# Mutating a minibinder against a DUF3086 domain-containing protein

The surface to be covered is a largely helical stretch of a DUF3086 domain-containing protein from a Candidatus Lokiarchaeota archaeon. Phenylalanines, leucines and valines lie there among acidic side chains, and an 82-residue minibinder meets them with its second and third helices.

Target sequence: MIENIKQKLKELNKRERQIEPKIQKIEEKRDAEIKEIREKYNEKITSVTSELDGFKKELSNGLINSFVDVVMQEFEAKRSTSEYSLTQNFKDYRKFIAGVDLFPKDLVDQLDKVISGENTIEDIAYNLEDIKNKYLSS

Starting binder: MSPLLRLAESSSSDIIEAAEEKADDDDDDDDDDDLAKEIAKIIKKLVKKFDDFGKKNNDSFASNRLLKPFSSFIESILEKRQ

Backbone model:
Amino acid sequence: MIENIKQKLKELNKRERQIEPKIQKIEEKRDAEIKEIREKYNEKITSVTSELDGFKKELSNGLINSFVDVVMQEFEAKRSTSEYSLTQNFKDYRKFIAGVDLFPKDLVDQLDKVISGENTIEDIAYNLEDIKNKYLSS
Amino acid sequence: MSPLLRLAESSSSDIIEAAEEKADDDDDDDDDDDLAKEIAKIIKKLVKKFDDFGKKNNDSFASNRLLKPFSSFIESILEKRQ
């Protein structure tokens, strides 16, 4: 009686070892399919986010260049006539861009330094030209 | 736990749900339209910010100097992405 039970347990253990490779192959196929699906959707997500990031960069660079061009034209037209008037206009420009997330911190800091008197009006021409060159639109 | 029980437990509704979403996405040819919609949202938000600034700061010096160049650039970038 006990010996027949031991023999049947031995046979069941043998069958279990024959089934294990089949289960492992099914699990490997499942994992490969999940990986393939995950990679497909990650590629789609990356493509959309990459194109949106490219658009945002192109938009930001173009607005930065347009802003710098306008400010530099005003500076060159008025630098010898009214430094106080230029400073007041820079305050308005600073206000205009404050609510727009597309303008970089280094541009905003240059305006703030001239408004505070930390930088001179003449320093701004060189600093804005460097910023424009950093953000050149192609 | 036996291999047969592991096989029964390994079935996943997440795979079925992902496959259904994949089939729906594959049937729709909207990828370019979705990108254009996101671009339009960005531009609409930007234009709204400029318009709100103009209304709040009526005839502001900065607004009068910047809106035409900015509008001209925005129109040109939108034409490029037809």
């Amino acid at each position: 009686m006990i010996e027949n039970i031991k023999q049947k347990l031995k046979e069941l253990n043998k069958r279990e070892r024959q089934i294990e490779p089949k289960i492992q192959k099914i699990e490997e196929k499942r994992d490969a399919e999940i990986k393939e699906i995950r990679e497909k959707y990650n590629e789609k997500i990356t493509s959309v986010t990459s194109e949106l990031d490219g658009f945002k960069k192109e938009l930001s660079n173009g607005l930065i260049n347009s802003f710098v061009d306008v400010v530099m034209q005003e500076f060159e037209a008025k630098r010898s006539t009214s430094e106080y008037s230029l400073t007041q206009n820079f305050k308005d420009y600073r206000k205009f861009i404050a609510g727009v997330d597309l303008f970089p911190k280094d541009l905003v800091d240059q305006l703030d330094k001239v408004i505070s008197g930390e930088n001179t009006i003449e320093d701004i021409a060189y600093n804005l030209e460097d910023i424009k060159n950093k953000y050149l639109s192609s | 736990m036996s291999p047969l029980l592991r096989l029964a437990e390994s079935s996943s509704s997440d795979i079925i749900e992902a496959a259904e979403e994949k089939a729906d996405d594959d049937d729709d040819d909207d990828d370019d339209d979705d990108l254009a919609k996101e671009i339009a949202k960005i531009i609409k938000k930007l234009v709204k910010k400029f318009d709100d600034f103009g209304k709040k700061n009526n005839d502001s010096f900065a607004s009068n100097r910047l809106l035409k160049p900015f509008s001209s650039f925005i129109e040109s970038i939108l034409e490029k992405r037809q």

Target F55 and L59 lie toward one end of the site, near E51 and E58, while Y93 and F96 lie toward the other, near D92. All structures and effects here come from computation, not experiment. Each step mutates the working design, meaning the best binder so far, and only improvements are carried forward.

## Step 1: L4M, L35T, F70K

Binder L4 makes no lasting contact, L35 touches target E51 and L52, and F70 sits among target L63, S66, F67, F96 and F103. Together, the mutations likely disfavor complex formation strongly. No reliable bound arrangement emerges, plausibly because lysine brings a charge into a hydrophobic pocket.

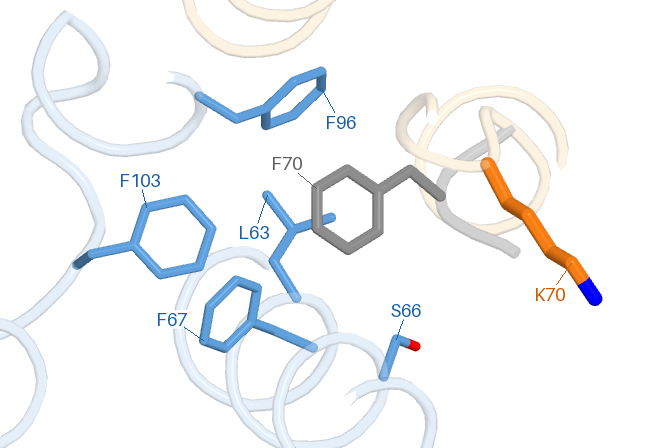
F70K overlaid on the earlier pose, with the old side chain gray, the new one orange and target L63, F67, F96 and F103 blue. Only one of the repeated predictions is pictured each time, with dashes for its possible hydrogen bonds; the text counts only contacts that most of the models share.

## Step 2: F53Y, F73T, R81W

On helix 2, F53 touches target K95 and F96. On helix 3, F73 covers target L59, G62 and L63, while R81 meets target F55 and pairs with E58. For this binder, the combination is predicted to help binding, and it becomes the working design.

Y53 adds hydrogen bonds to target D92, and T73 forms one to target S66. W81 spreads over target E51, G54 and F55 and hydrogen-bonds to E58. Both the polar bonds and the broad indole ring may contribute.

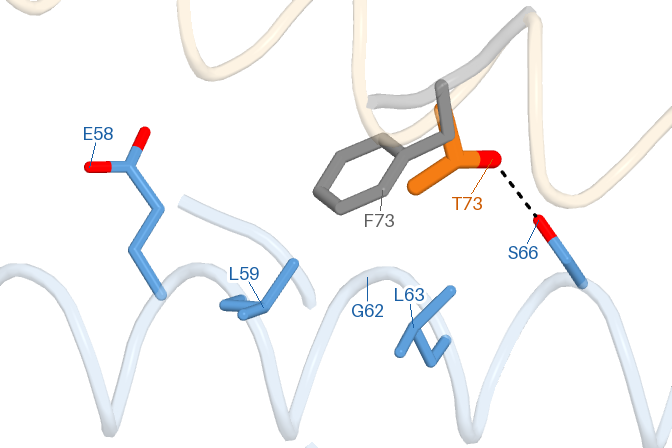
F73T with target L59, G62, L63 and S66.

## Step 3: Y53F, P69A

Y53 hydrogen-bonds to target D92, and P69 on helix 3 rests against target V70. The variant is predicted to be a hit comparable to the working design. F53 retains contact with target F96, while A69 only grazes the surface. The tyrosine hydroxyl therefore seems dispensable.

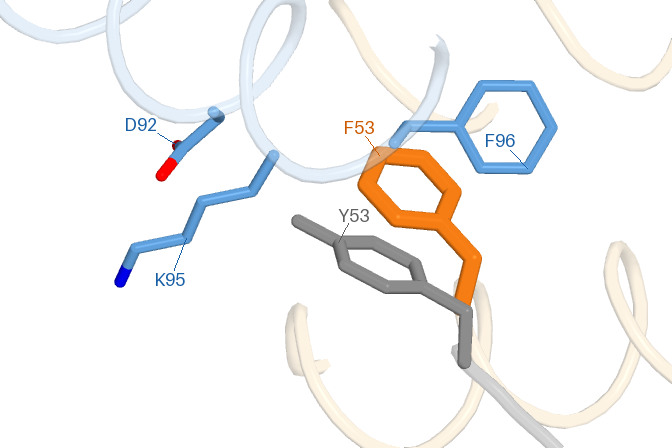
Y53F with target D92, K95 and F96.

## Step 4: N57D, S60H

In the loop before helix 3, N57 brushes target K95 and S60 hydrogen-bonds to target D92. Carrying both mutations, the binder is expected to bind no differently from the working design. Neither new residue holds a contact, suggesting that these loop side chains contribute little.

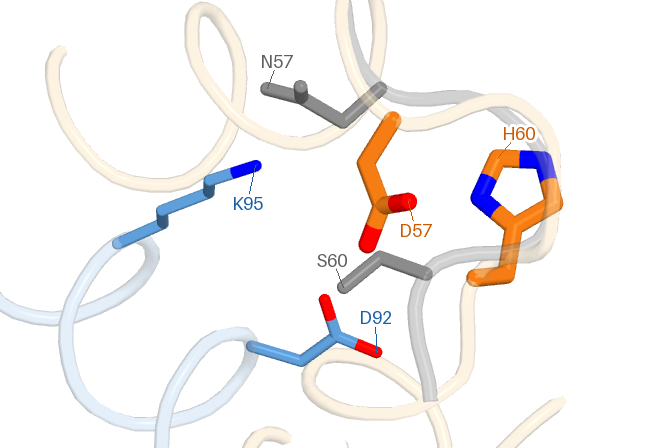
S60H and N57D with target D92 and K95.

## Step 5: A62N, T73N, K80R

Along helix 3, A62 nestles against target D92, Y93 and F96, T73 bonds to target S66, and K80 pairs with target E58. Owing to these mutations, the modelled complex weakens sharply. The binder cannot be placed reliably. Crowding at position 62 is one possible cause, since asparagine is larger and more polar than alanine.

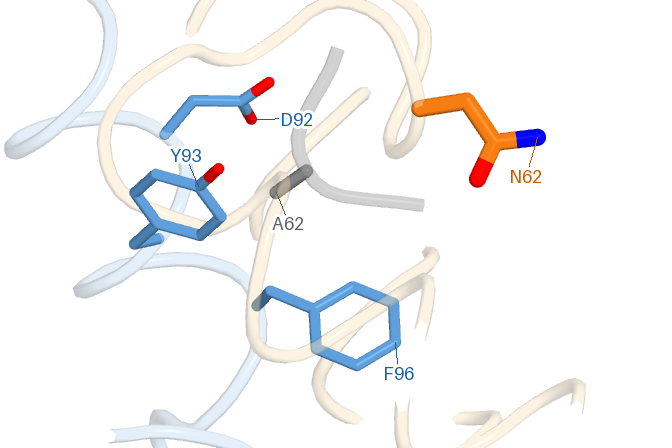
A62N overlaid on the earlier pose, with target D92, Y93 and F96.

## Step 6: K80R, W81L

K80 forms a salt bridge with target E58, and W81 covers target E51, G54 and F55. Against the target, this variant is predicted to perform far worse than the working design. R80 preserves the bridge, but L81 reaches only target F55 and cannot offer the indole's hydrogen bond. Losing tryptophan is the likelier cause.

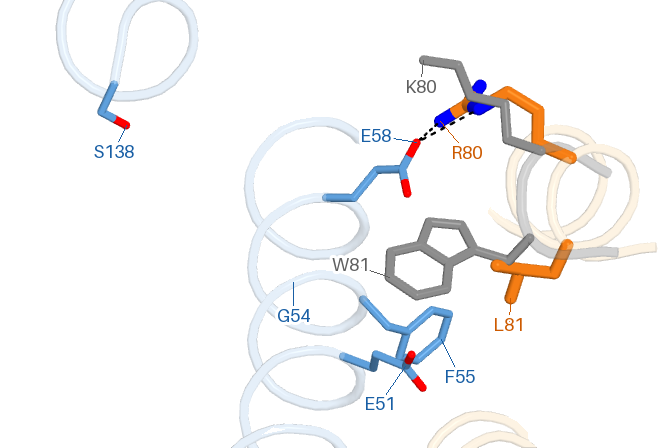
W81L and K80R with target E51, G54, F55 and E58.

## Step 7: E38F, F50R, L66F

On helix 2, E38 touches target L52 and F50 touches target F96. L66, on helix 3, fits among target F67, V70, Y93 and F96. The set is predicted to disfavor complex formation heavily. No dependable binding geometry results, so charge at position 50 and bulk at 66 remain only suspects.

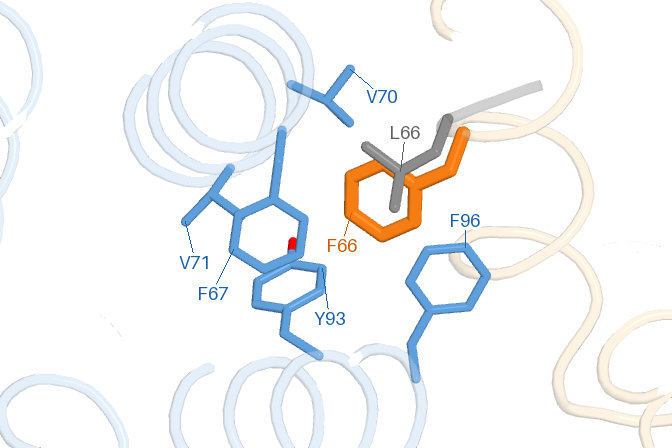
L66F with target F67, V70, Y93 and F96.

## Step 8: I39T, L78F

I39 and L78 reach target F55 from helices 2 and 3, respectively. For this binder, the pair greatly hinders predicted binding. Both replacements still touch that ring, and although hydrogen bonds change elsewhere, the contacts do not explain so large a loss.

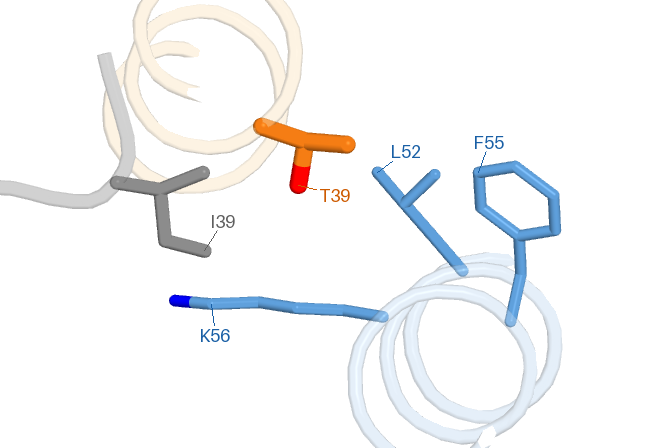
I39T with target L52, F55 and K56, the old binder overlaid on the new pose.

## Step 9: L66F, L78K

L66 occupies the pocket lined by target F67, V70, Y93 and F96, and L78 leans on target F55. The variant is a far weaker predicted hit than the working design. The binder shifts, K78 loses contact, and F66 meets target V70, E74, N89 and F90. The ring probably cannot fit where leucine does.

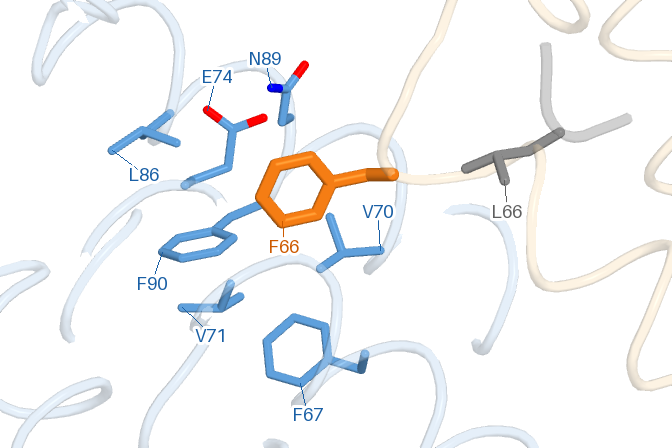
L66F with target V70, E74, N89 and F90, the old binder overlaid on the new pose.

## Step 10: I39L, L66M

I39 touches target F55, while L66 sits in its largely aromatic pocket. Carrying these mutations, the binder is expected to be much weaker than the working design. L39 adds target L52 and M66 keeps the same neighbors, but hydrogen bonds to target D92 and G99 disappear elsewhere. Side-chain shape may matter beyond hydrophobicity, though the local contacts give no clear explanation.

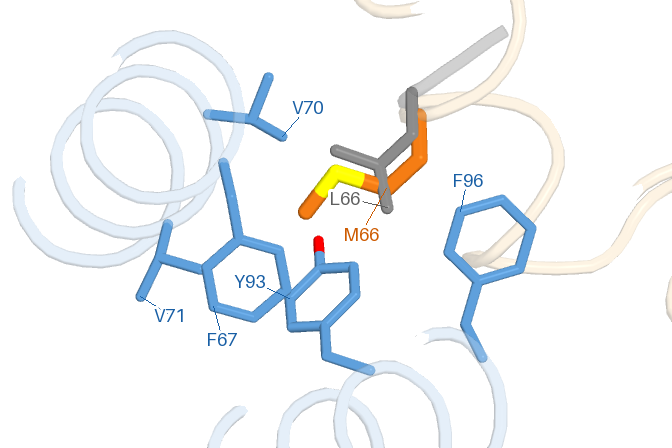
L66M with target F67, V70, Y93 and F96.

## Step 11: L46V, K49Y

On helix 2, L46 touches target loop residues V100 and L102, and K49 hydrogen-bonds to the backbone of target G99. Owing to this pair, the modelled complex strengthens, and the variant becomes the working design.

V46 retains target L102. Y49 lies against target F96, G99 and V100 and hydrogen-bonds to the backbone of K95, F96 and G99. Tyrosine plausibly suits a helix end that offers both nonpolar surface and exposed backbone, although its effect is not separated from valine's.

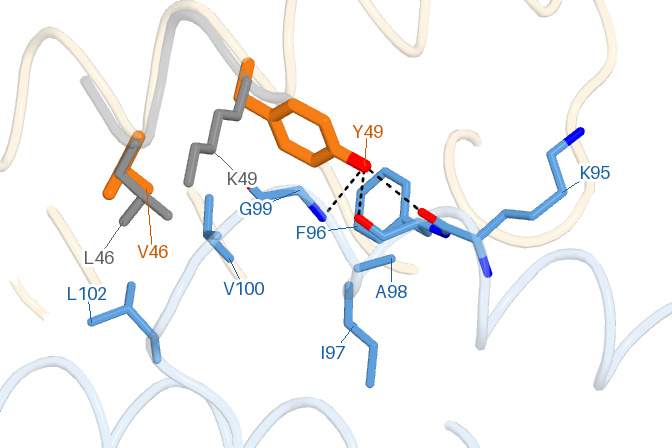
K49Y and L46V with target K95, F96, G99, V100 and L102.

## Step 12: I16M, I39K, I74L

I16 on helix 1 has no lasting contact, I39 touches target F55, and I74 grazes target L59 and L63. The variant is predicted to perform worse than the working design. M16 and L74 gain no partners, while K39 adds a salt bridge to target E51. Contacts lost elsewhere, with target D92, V100 and L102, may outweigh that bridge.

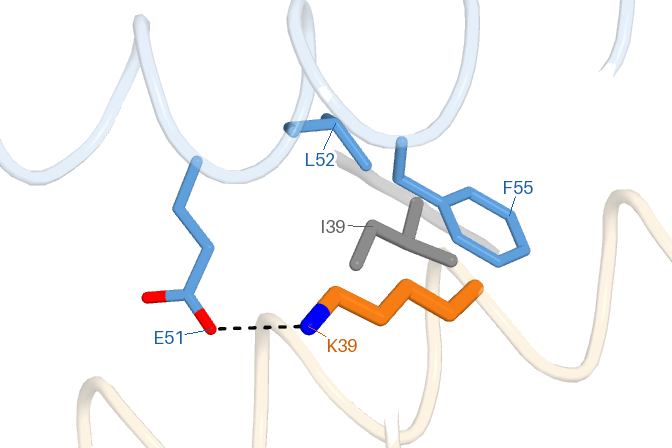
I39K with target E51, L52 and F55.

## Step 13: V46L, R65K, P69S

V46 touches target L102, R65 brushes target V70 and Y93, and P69 rests on target V70. These mutations likely disfavor complex formation. L46 adds target L59 and K65 bonds to target Q73, but S69 makes only glancing contact, and binder F50 loses target V100. Looser packing could be responsible, with no single mutation clearly at fault.

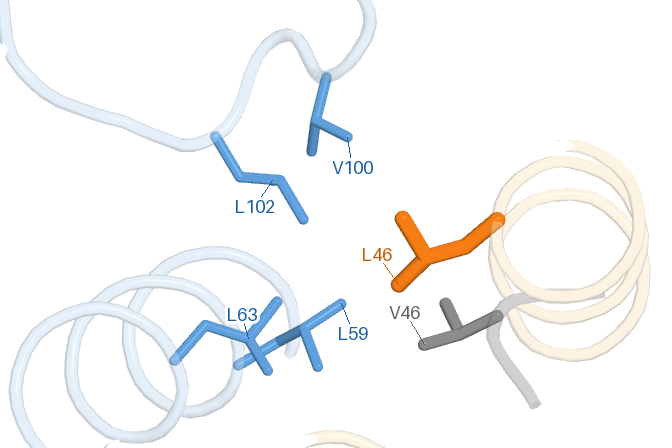
V46L with target L59, L63, V100 and L102.

## Step 14: L35I, K80R

L35 on helix 2 touches target E51 and L52, and K80 pairs with target E58. For this binder, the change is computed to be binding-neutral. I35 trades target L52 for V48, and R80 keeps the salt bridge. This tolerance of arginine further implicates W81L in step 6.

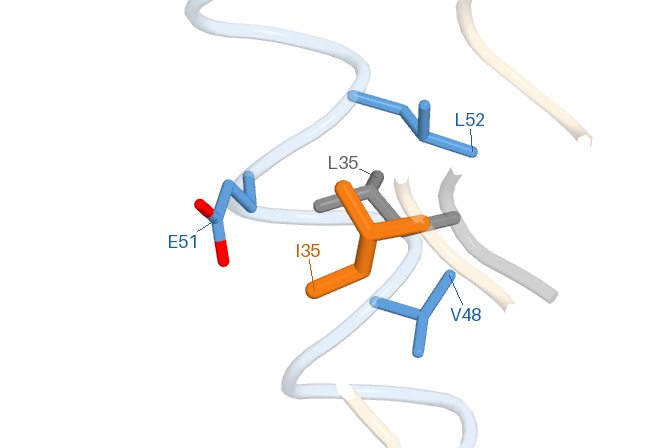
L35I with target V48, E51 and L52.

## Step 15: D31E, I77V, K80R

D31 has no regular partner, I77 touches target F55, E58 and L59, and K80 pairs with target E58. The predicted result is a hit comparable to the working design. E31 skims target S47 and V48, while V77 and R80 keep their partners, which probably explains the tolerance.

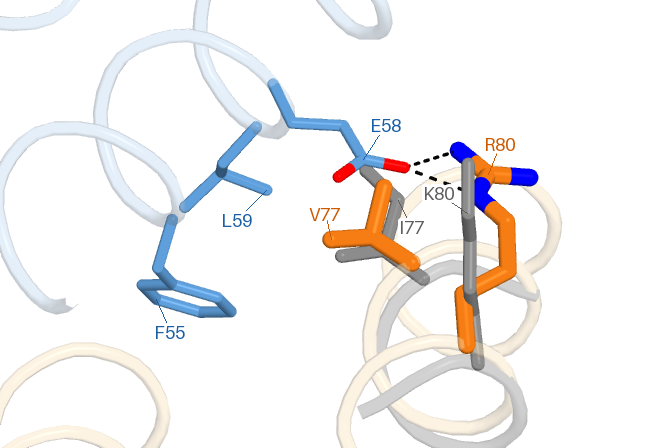
I77V and K80R with target F55, E58 and L59.

## Step 16: A18N, D28Y, A62L

A18 on helix 1 and D28 in a loop lack stable contacts. A62 sits against target Y93 and F96, its backbone bonded to target D92. Carrying these mutations, the binder is expected to be far weaker than the working design.

N18 and Y28 remain unengaged, L62 loses target D92, and binder Y49 loses hydrogen bonds to target K95 and G99. A larger residue at 62 may wedge the chains apart, consistent with step 5.

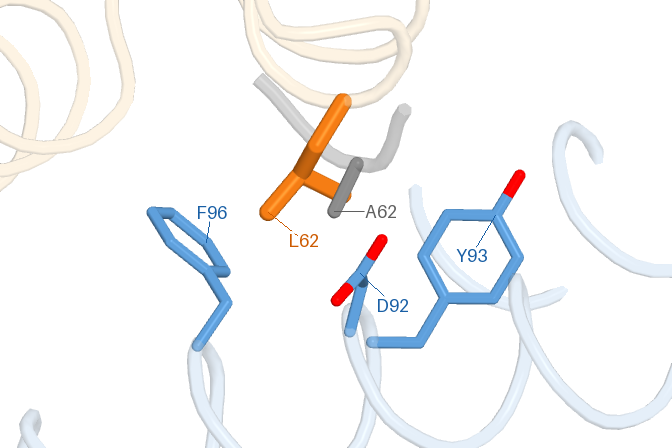
A62L with target D92, Y93 and F96.

## Step 17: I39K, S63I

I39 touches target F55, and S63 on helix 3 brushes target F96. With these mutations, the modelled complex stays about as stable as before. K39 again pairs with target E51, and I63 contacts target D92 and F96. Hydrogen bonds lost by binder Y49 and Y53 may offset these gains.

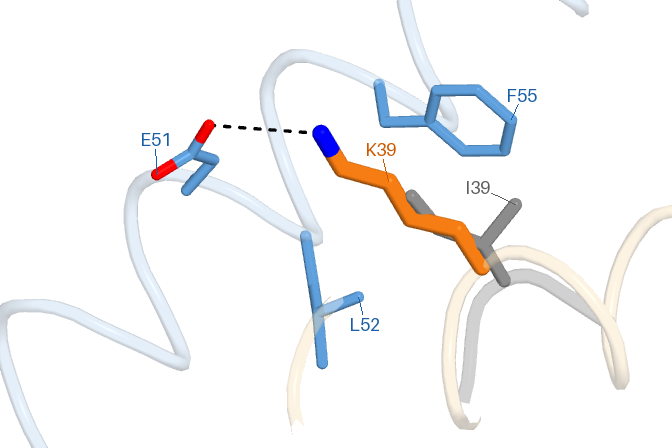
I39K with target E51, L52 and F55.

## Step 18: E38L, V46F, F61Y

E38 touches target L52, V46 touches target L102, and F61 on helix 3 lies against target E74, N89 and Y93. Against the target, this variant is predicted to perform far worse than the working design. Its placement is too uncertain to reveal a cause, though added bulk at 46 or 61 could obstruct the fit.

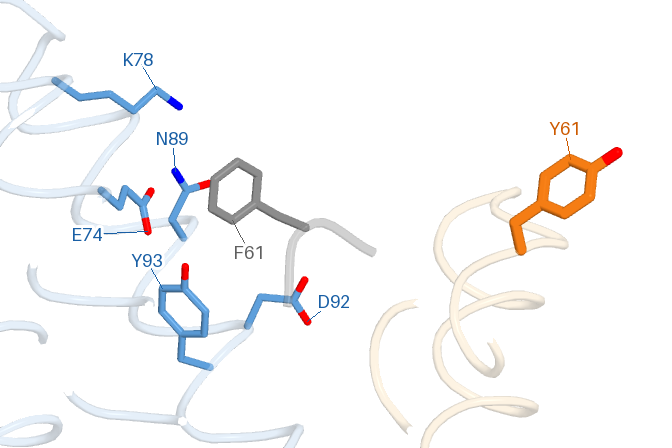
F61Y overlaid on the earlier pose, with target E74, N89, D92 and Y93.

## The resulting design: L46V, K49Y, F53Y, F73T, R81W

The best design overall comes from step 11 and includes the mutations of step 2. It is predicted to bind far better than the starting binder, with a confidently modelled interface.

Final binder: MSPLLRLAESSSSDIIEAAEEKADDDDDDDDDDDLAKEIAKIIKKVVKYFDDYGKKNNDSFASNRLLKPFSSTIESILEKWQ

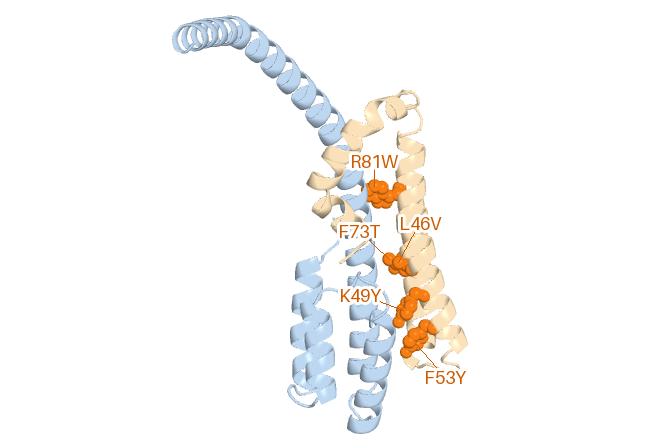
The final complex, with the target pale blue, the binder pale orange and side chains that differ from the start as orange spheres.

## What this target wants from a binder

The predictions favor a closely fitted hydrophobic core around target F96, supplied by binder F50, A62, L66 and F70. Position 62 appears to need a small side chain, and 66 the shape of leucine. Variants that enlarge 62, replace L66 or put a charge at 50 or 70 all fare much worse, though each carries other mutations too.

Around that core, the predictions favor aromatic residues that also form hydrogen bonds: binder Y49, accompanied by V46, at the target loop near G99, and binder W81 over target G54 and F55. Binder T73 and Y53 belong to an improving combination, although the latter's hydroxyl seems optional. Shrinking W81 or replacing L78 looks best avoided. There is more freedom at binder positions 35 and 77, which accept similar branched side chains, and at 80, where either lysine or arginine can pair with target E58.